# Editing a minibinder against Cas2

Cas2 is a CRISPR-associated endoribonuclease, best known for working with Cas1 to add new spacers to CRISPR arrays. Our target comes from Desulfovibrionaceae, and the sequence may cover just one domain. The binding site spans several β-strands and their neighboring loops and helices, and the design facing it is a 68-residue minibinder.

Target: MRQTYLIVYDIRDPVRLRRLAKIAEDYGLRMQKSVFQAELEDAELWQMKRRMLGIIDPEEDGIKIFRLCEACEAKRTGAGIGKPELPDRAWHVF

Starting binder: MRRFTEEDYKRAEEVVATEEDGNLVIRLYTADGVYYQERYSVAEPVSEEDLEAIEAIFKREIERARRR

Modelled complex:
């Protein structure tokens, strides 16, 4: 079953970053710096993960993969005016 | 218009990642409170840990853009 994923990665080394981005381009499209979107079957997702894990340094790099809801809402961009919501909102997660 | 531009990153003073109504929302704020955003409809909730990680990634990209 094909599903859509957002791949977000934090790679500290420029050489590893370039290598990981090349892998991601085999599967999907760059949305932003360090953000890719890909439509994958389970086998393709597993293959991509294995290739990426072979590149990263687990002590300083990270990869997050989020499944997107294709039936809900198309992704959107926009602009506006407002005050930033500061990171200290996260401290009240408790 | 759908992608943050290099100028957006250079002008950004703050980034916020949050979940709103099942969407992962990333906003880059410039001076005067003008922001640009990307929204992604996610199938599962995004944890606070993941939101913080996303913010850190974009903060790094802001720092890189300021160094040119």
């Amino acid at each position: 079953m094909r599903q859509t994923y957002l791949i977000v990665y934090d790679i500290r080394d420029p050489v590893r970053l370039r290598r990981l981005a090349k892998i991601a381009e085999d599967y999907g499209l760059r949305m932003q710096k360090s953000v890719f979107q890909a439509e994958l079957e389970d086998a393709e997702l597993w293959q991509m993960k294995r290739r990426m894990l072979g590149i990263i340094d687990p002590e300083e790099d990270g990869i997050k993969i989020f499944r997107l809801c294709e039936a809900c809402e198309a992704k959107r961009t926009g602009a506006g005016i407002g005050k930033p919501e500061l990171p200290d909102r996260a401290w009240h997660v408790f | 218009m759908r992608r943050f531009t290099e100028e957006d990153y250079k002008r950004a003073e703050e980034v916020v990642a949050t979940e709103e109504d099942g969407n992962l929302v990333i906003r880059l704020y410039t001076a005067d409170g003008v922001y640009y955003q990307e929204r992604y409809s996610v199938a599962e909730p995004v944890s606070e840990e993941d939101l913080e990680a996303i913010e850190a990634i974009f903060k790094r990209e802001i720092e890189r853009a300021r160094r040119r």

Every structure and binding effect here, however plausible, is computed rather than measured. At each step a script edits the working design, meaning the best one so far, and the result is compared with it. Edited positions always belong to the binder.

## 1. R3P

R3, in the binder's opening loop, hydrogen bonds to the backbone of the target's R30 and rests against M31. The R3P variant looks like neither a better nor a worse binder in the prediction. Proline gives up those contacts and leans on the target's Q32, which may compensate. The working design keeps R3.

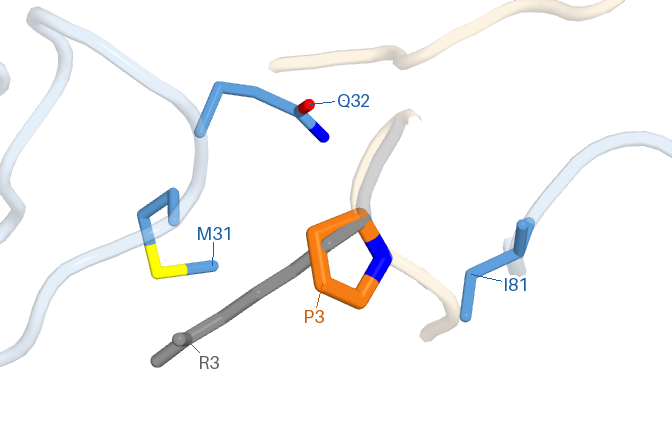
R3P near the target's M31, Q32 and I81, with the old side chain gray, the new one orange and target residues blue. Only one of the repeated predictions is pictured each time, with dashes for its possible hydrogen bonds; the text goes by what most predictions agree on, which may be fewer bonds.

## 2. I57A

I57, on the binder's second helix, lies against the target's Y9 and D10. With I57A, the predicted interaction is reinforced. Alanine touches only D10, but its neighbors gain: binder F58 reaches the target's Q32, R60 packs against D10, and R64 hydrogen bonds to the backbone of R12. A smaller side chain probably lets the helix settle closer. I57A joins the working design.

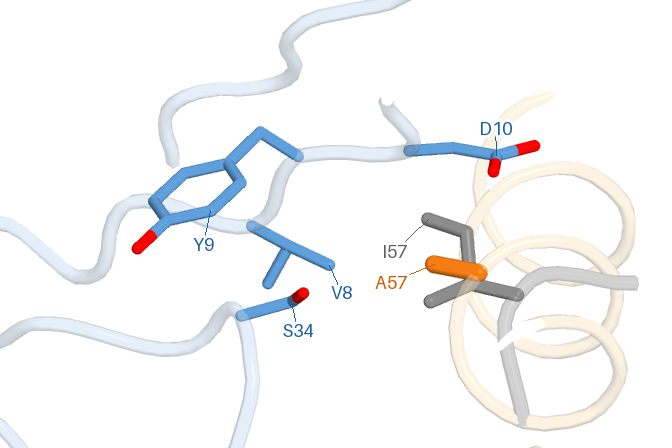
I57A beside the target's V8, Y9, D10 and S34.

## 3. Y29R/R64W

Y29, on the binder's second strand, covers the target's G82, K83 and P84. R64, on the second helix, hydrogen bonds to the backbone of the target's I11 and R12 and touches L17. Checked in silico, Y29R/R64W looks like a downgrade.

R29 finds no lasting partner, while W64 lies against the target's I11, R12, P14 and L17 without the hydrogen bonds. The binder shifts, and its opening loop loses hydrogen bonds too. Either edit could be responsible, and neither is kept.

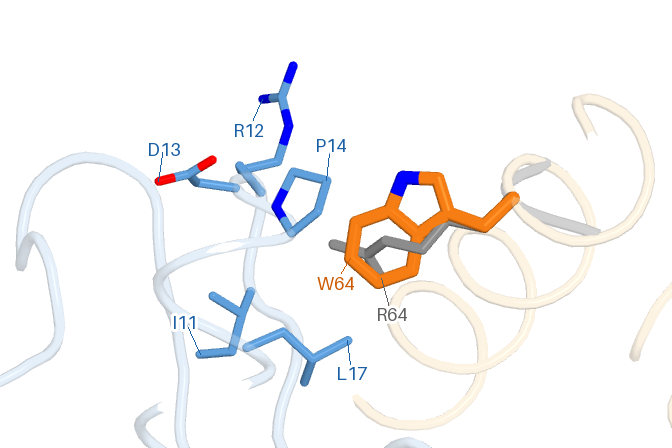
R64W with the target's I11, R12, D13, P14 and L17.

## 4. S41P/I54V

S41, on the binder's third strand, pairs backbone to backbone with the target's C69 and touches C72. I54, on the second helix, sits against the target's F66. The computed verdict on S41P/I54V is affinity-enhancing.

Both positions keep their contacts. Binder L24 now also meets F66, while E38 leaves the target's T77. Proline may stiffen the strand, and the smaller valine may make room around F66, but we cannot separate their effects. Both are carried forward.

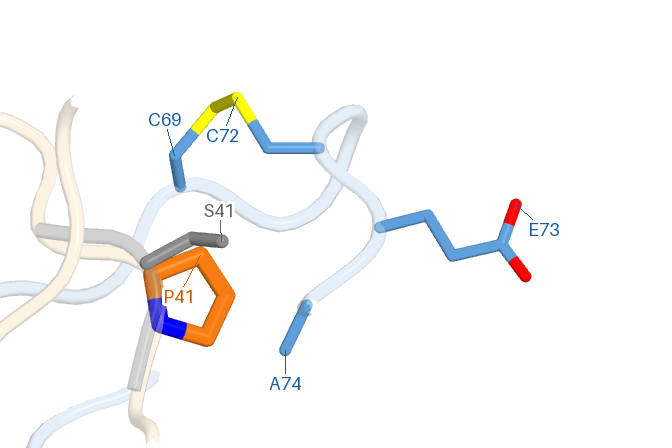
S41P near the target's C69, C72, E73 and A74.

## 5. F4L

F4, in the opening loop, packs against the target's Q32 and hydrogen bonds to it through the backbone. The F4L mutant should, by prediction, bind more avidly than the working design.

Leucine preserves both interactions as the binder repositions. Binder Y36 gains a hydrogen bond to Q32, binder Y9 gains one to the backbone of the target's K33, and R3 moves from the target's M31 to R30. A nonpolar side chain smaller than the ring seems to fit better. F4L is kept.

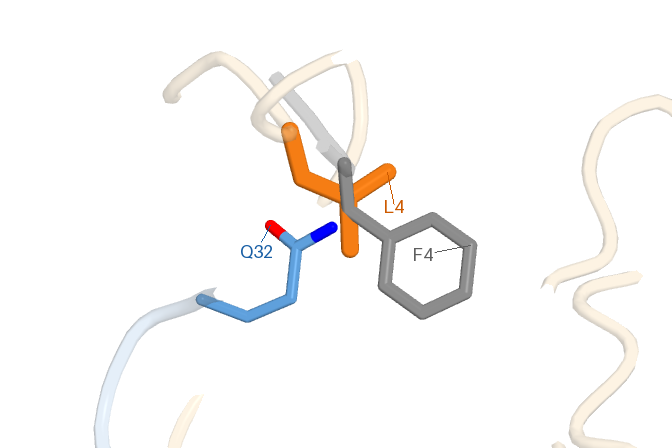
F4L beside the target's Q32.

## 6. E20Y

E20, on the binder's first strand, has no persistent contact with the target. The E20Y variant looks about equal to the working design in modelled binding. Tyrosine reaches the target's L86, and binder D21 forms a salt bridge with K83. These contacts apparently add little, and E20 stays.

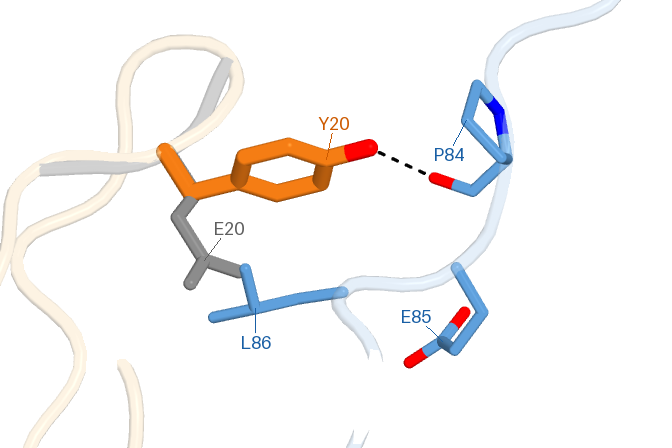
E20Y near the target's P84, E85 and L86.

## 7. R3L/R64D

R3 rests against the target's R30 despite their matching charges. R64 hydrogen bonds to the backbone of the target's I11 and touches L17. With R3L/R64D, the predicted interaction is severely undermined.

L3 contacts R30 and Q32, but D64 holds nothing. The binder moves, and its E6 and Y9 lose their bonds to the target's K33, although E61 gains a salt bridge there. Since position 3 tolerated proline earlier, suspicion falls on the short, acidic D64, without proof. Both edits are dropped.

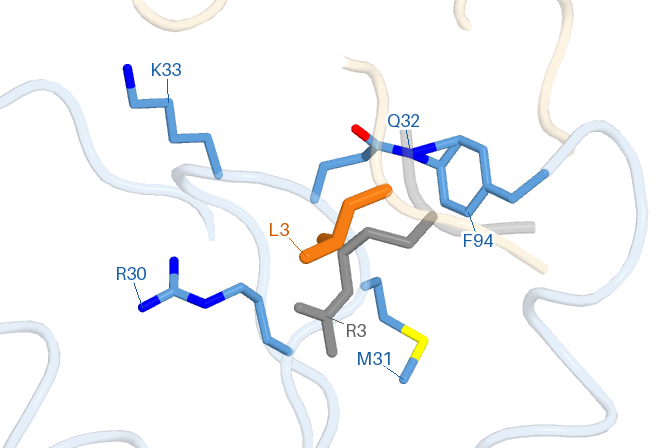
R3L among the target's R30, M31, Q32, K33 and F94.

## 8. E38Y/Y40R

Both positions lie on the third strand, where E38 hydrogen bonds to the target's Q32 and Y40 packs against L6 and L68. In silico, E38Y/Y40R looks like a major downgrade.

Y38 only grazes the target. R40 keeps the leucine contacts and adds a hydrogen bond to Q37 and a salt bridge with E73. Yet the binder shifts, and its R2, Y9 and Y36 lose hydrogen bonds around the target's Q32 and K33. Disrupting that network, or placing a charge against leucines, could explain the result. The pair is discarded.

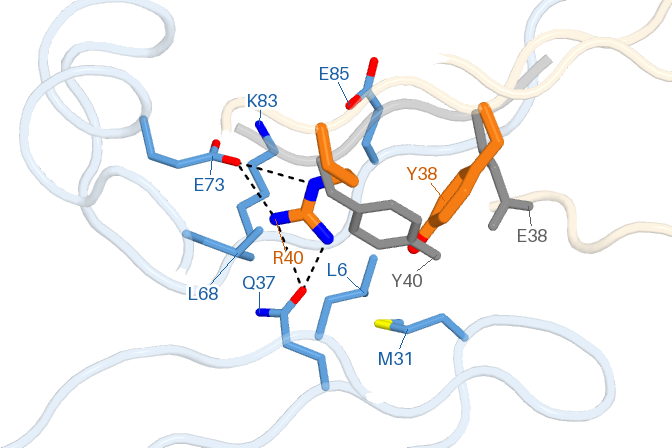
E38Y/Y40R with the target's L6, M31, Q37, L68, E73, K83 and E85.

## 9. R27M

R27, on the second strand, makes no lasting target contact. R27M comes out as affinity-neutral in the prediction. Methionine finds no partner either, so the position seems to matter little to the interface. R27 remains.

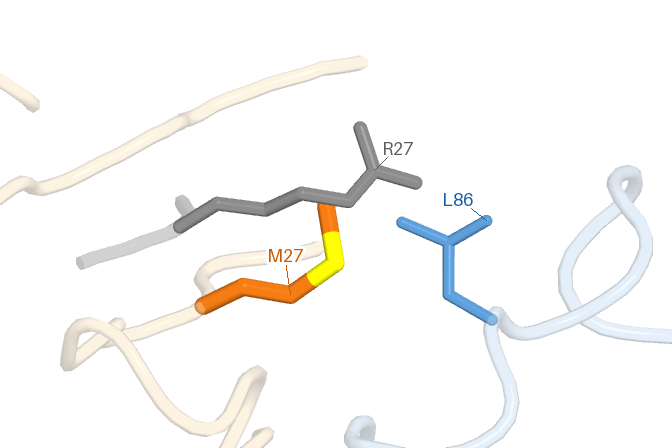
R27M with the target's L86.

## 10. P41D

P41 pairs with the target's C69 through its backbone. The P41D mutant is expected to bind less avidly than the working design.

Aspartate retains the pairing and packs against C69 and C72. As the binder shifts, its E14 and Y29 pick up the target's G82 to P84 stretch, but R2, R3 and Y9 lose contacts around R30 to K33. Proline's rigidity may help position the binder, or a charge may be unwelcome here. P41 stays.

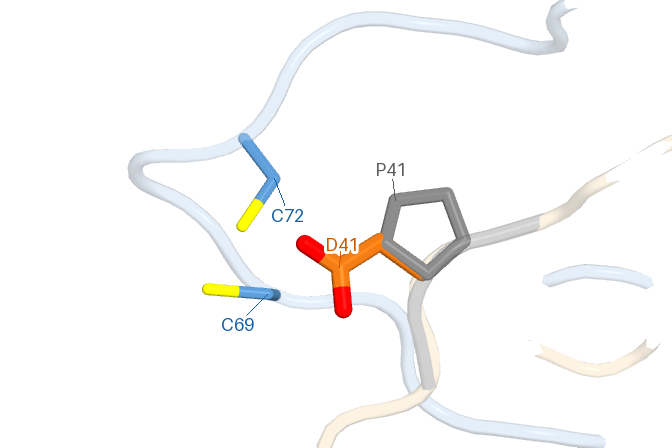
P41D beside the target's C69 and C72.

## 11. D50V

D50, on the second helix, forms a salt bridge with the target's K64 and touches F66. The D50V variant looks like a much worse binder in the model. Valine touches both residues but cannot pair with lysine's charge. The binder shifts, with its R2 trading the target's Q32 for T77. The salt bridge likely helps anchor this helix, and D50 is retained.

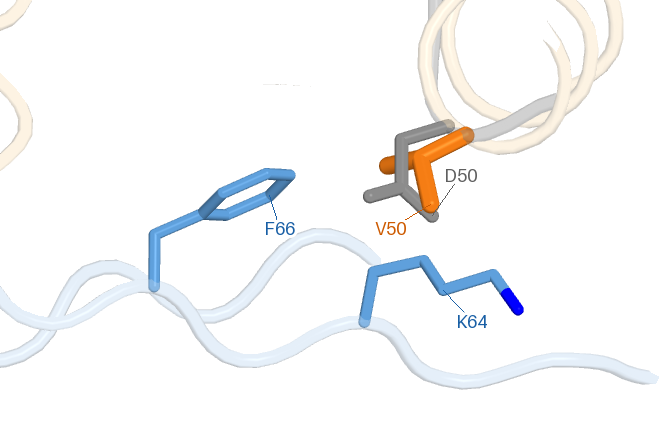
D50V facing the target's K64 and F66.

## 12. E44K

E44, in the loop after the third strand, forms a salt bridge with the target's R67. With E44K, the predicted interaction is essentially undisturbed. Lysine loses the bridge and just brushes the target's D88. Salt bridges evidently differ in value, perhaps because a loop can let a side chain turn toward water. The working design keeps E44.

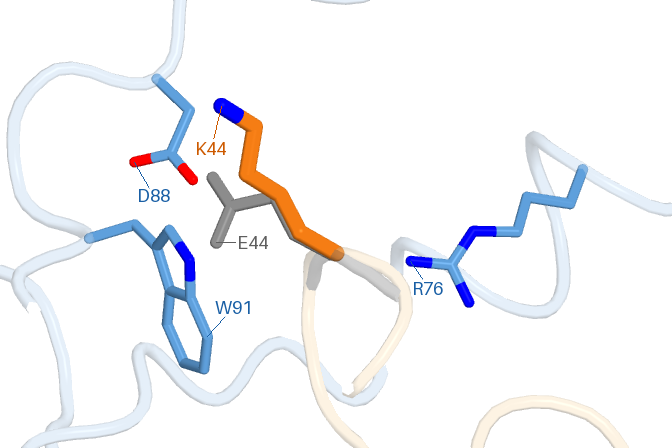
E44K near the target's R76, D88 and W91.

## 13. L4R

L4 lies against the target's Q32 and makes a backbone hydrogen bond to it. Checked computationally, L4R looks like a steep downgrade. Arginine still touches Q32, but that bond disappears, along with hydrogen bonds from binder R2, Y9 and Y36, as the binder moves. A long, positive side chain probably sits poorly near the target's R30 and K33. L4 stays.

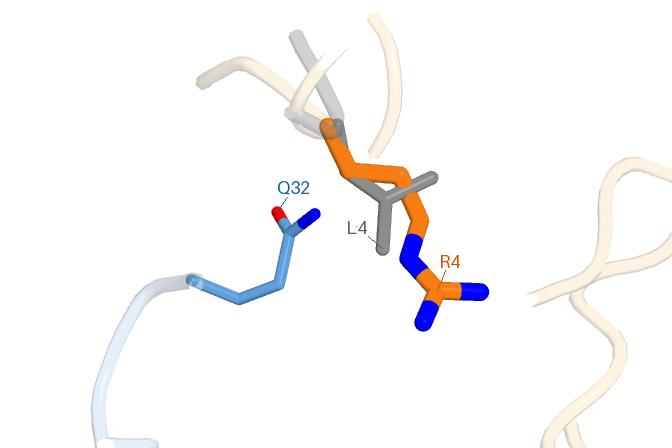
L4R beside the target's Q32.

## 14. E20N

Back on the first strand, E20 still has no regular partner on the target. The predicted effect of E20N is affinity-neutral. Asparagine makes no lasting contact either, which together with the tyrosine result suggests a permissive position. The edit is not adopted.

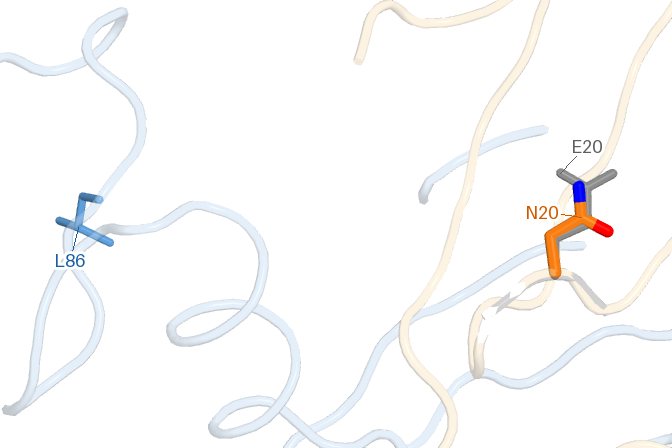
E20N with the target's L86.

## 15. R64G

R64 reaches from the second helix to the target's I11 backbone and L17. The R64G mutant is predicted to bind far less avidly than the working design. Glycine loses both contacts, and the binder shifts, pulling its R2 and R3 off the target's Q32 and R30.

This edit isolates position 64 and fits the earlier losses involving tryptophan and aspartate. Arginine's reach and hydrogen bonding probably matter, though glycine may also loosen the helix. R64 is retained.

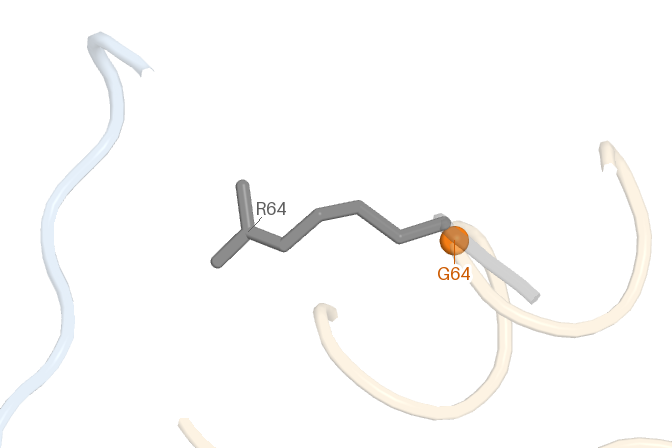
R64G, with no target residue close enough to be drawn.

## 16. E6Q/V54L

E6, on the first helix, forms a salt bridge with the target's K33, while V54 sits against F66. With E6Q/V54L, the modelled interaction is badly undermined.

Q6 barely reaches K33, and L54 contacts the target's V8 as well as F66. The binder moves, and its R2 lets go of Q32. The lost charge pair, crowding by leucine, or both could be the cause. Neither edit is kept.

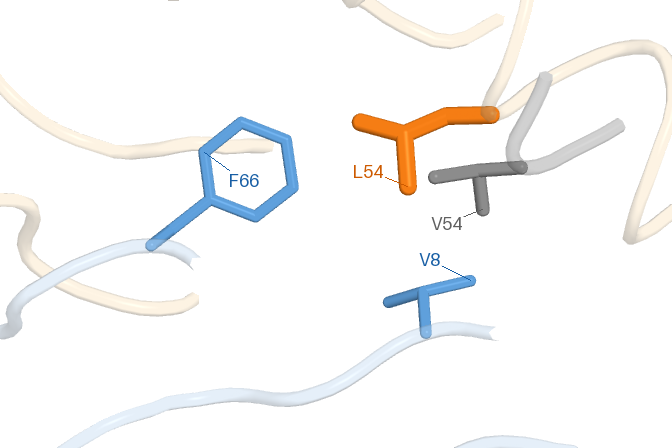
V54L against the target's V8 and F66.

## 17. D50Y

D50 again starts out paired with the target's K64 and touching F66. In silico, D50Y looks like a large downgrade. Tyrosine packs against both, and binder V42 also reaches F66 as the binder shifts, but the salt bridge is gone. Like valine, it suggests that packing cannot replace the negative charge. D50 stays.

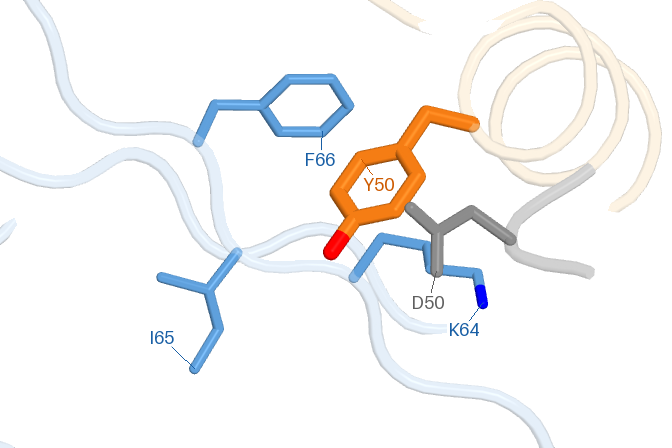
D50Y near the target's K64, I65 and F66.

## 18. L4S

L4 holds the target's Q32 through packing and a backbone hydrogen bond. The computed verdict on L4S is strongly affinity-reducing. Serine hardly touches Q32. Binder Y9 and F58 pick up that residue in the shifted complex, but R2 and R3 lose their contacts. Across the variants tried, position 4 seems to need nonpolar bulk, with leucine fitting best. L4S is dropped.

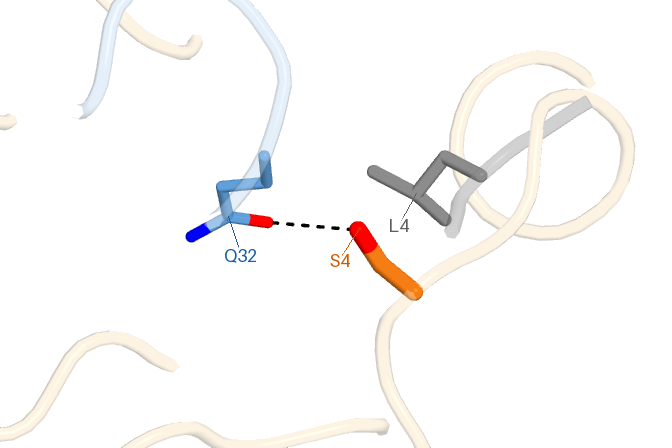
L4S beside the target's Q32.

## The resulting design

The best design carries F4L/S41P/I54V/I57A. It is predicted to bind far better than the starting design, with a confidently modelled interface.

Final binder: MRRLTEEDYKRAEEVVATEEDGNLVIRLYTADGVYYQERYPVAEPVSEEDLEAVEAAFKREIERARRR

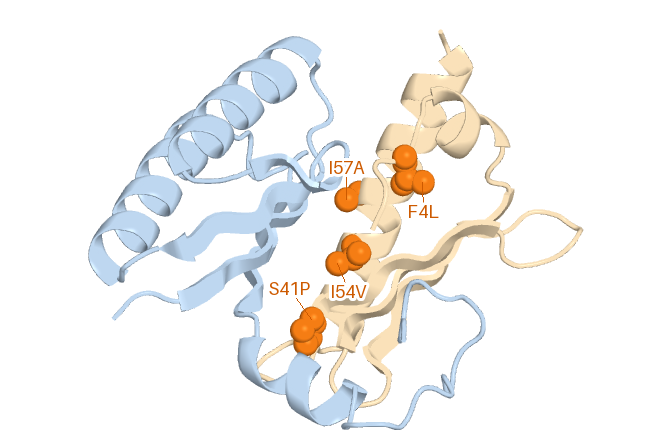
The final complex, with the target pale blue, the binder pale orange and side chains that differ from the start as orange spheres.

## What this target wants

Around the target's Q32 and K33, the predictions favor leucine at binder position 4, within a polar network involving R2, E6, Y9, Y36 and E38. Many of the losing edits disturb this region, even from a distance.

Along the second helix, they favor an acidic residue at 50 for the target's K64, a small one at 57 against D10, and arginine at 64 for the I11 backbone. On the third strand, the favored design pairs its backbone with the target's R67 and C69 and rests Y40 on L6 and L68. Proline at 41 beats aspartate, though its benefit over serine is seen only together with valine at 54, beside the target's F66.

Binder positions 20, 27 and 44 look tolerant of the edits tried, as does position 3 of proline. The predictions argue against arginine or serine at 4, against removing the arginine at 64, and against trading the salt bridge at 50 for extra packing.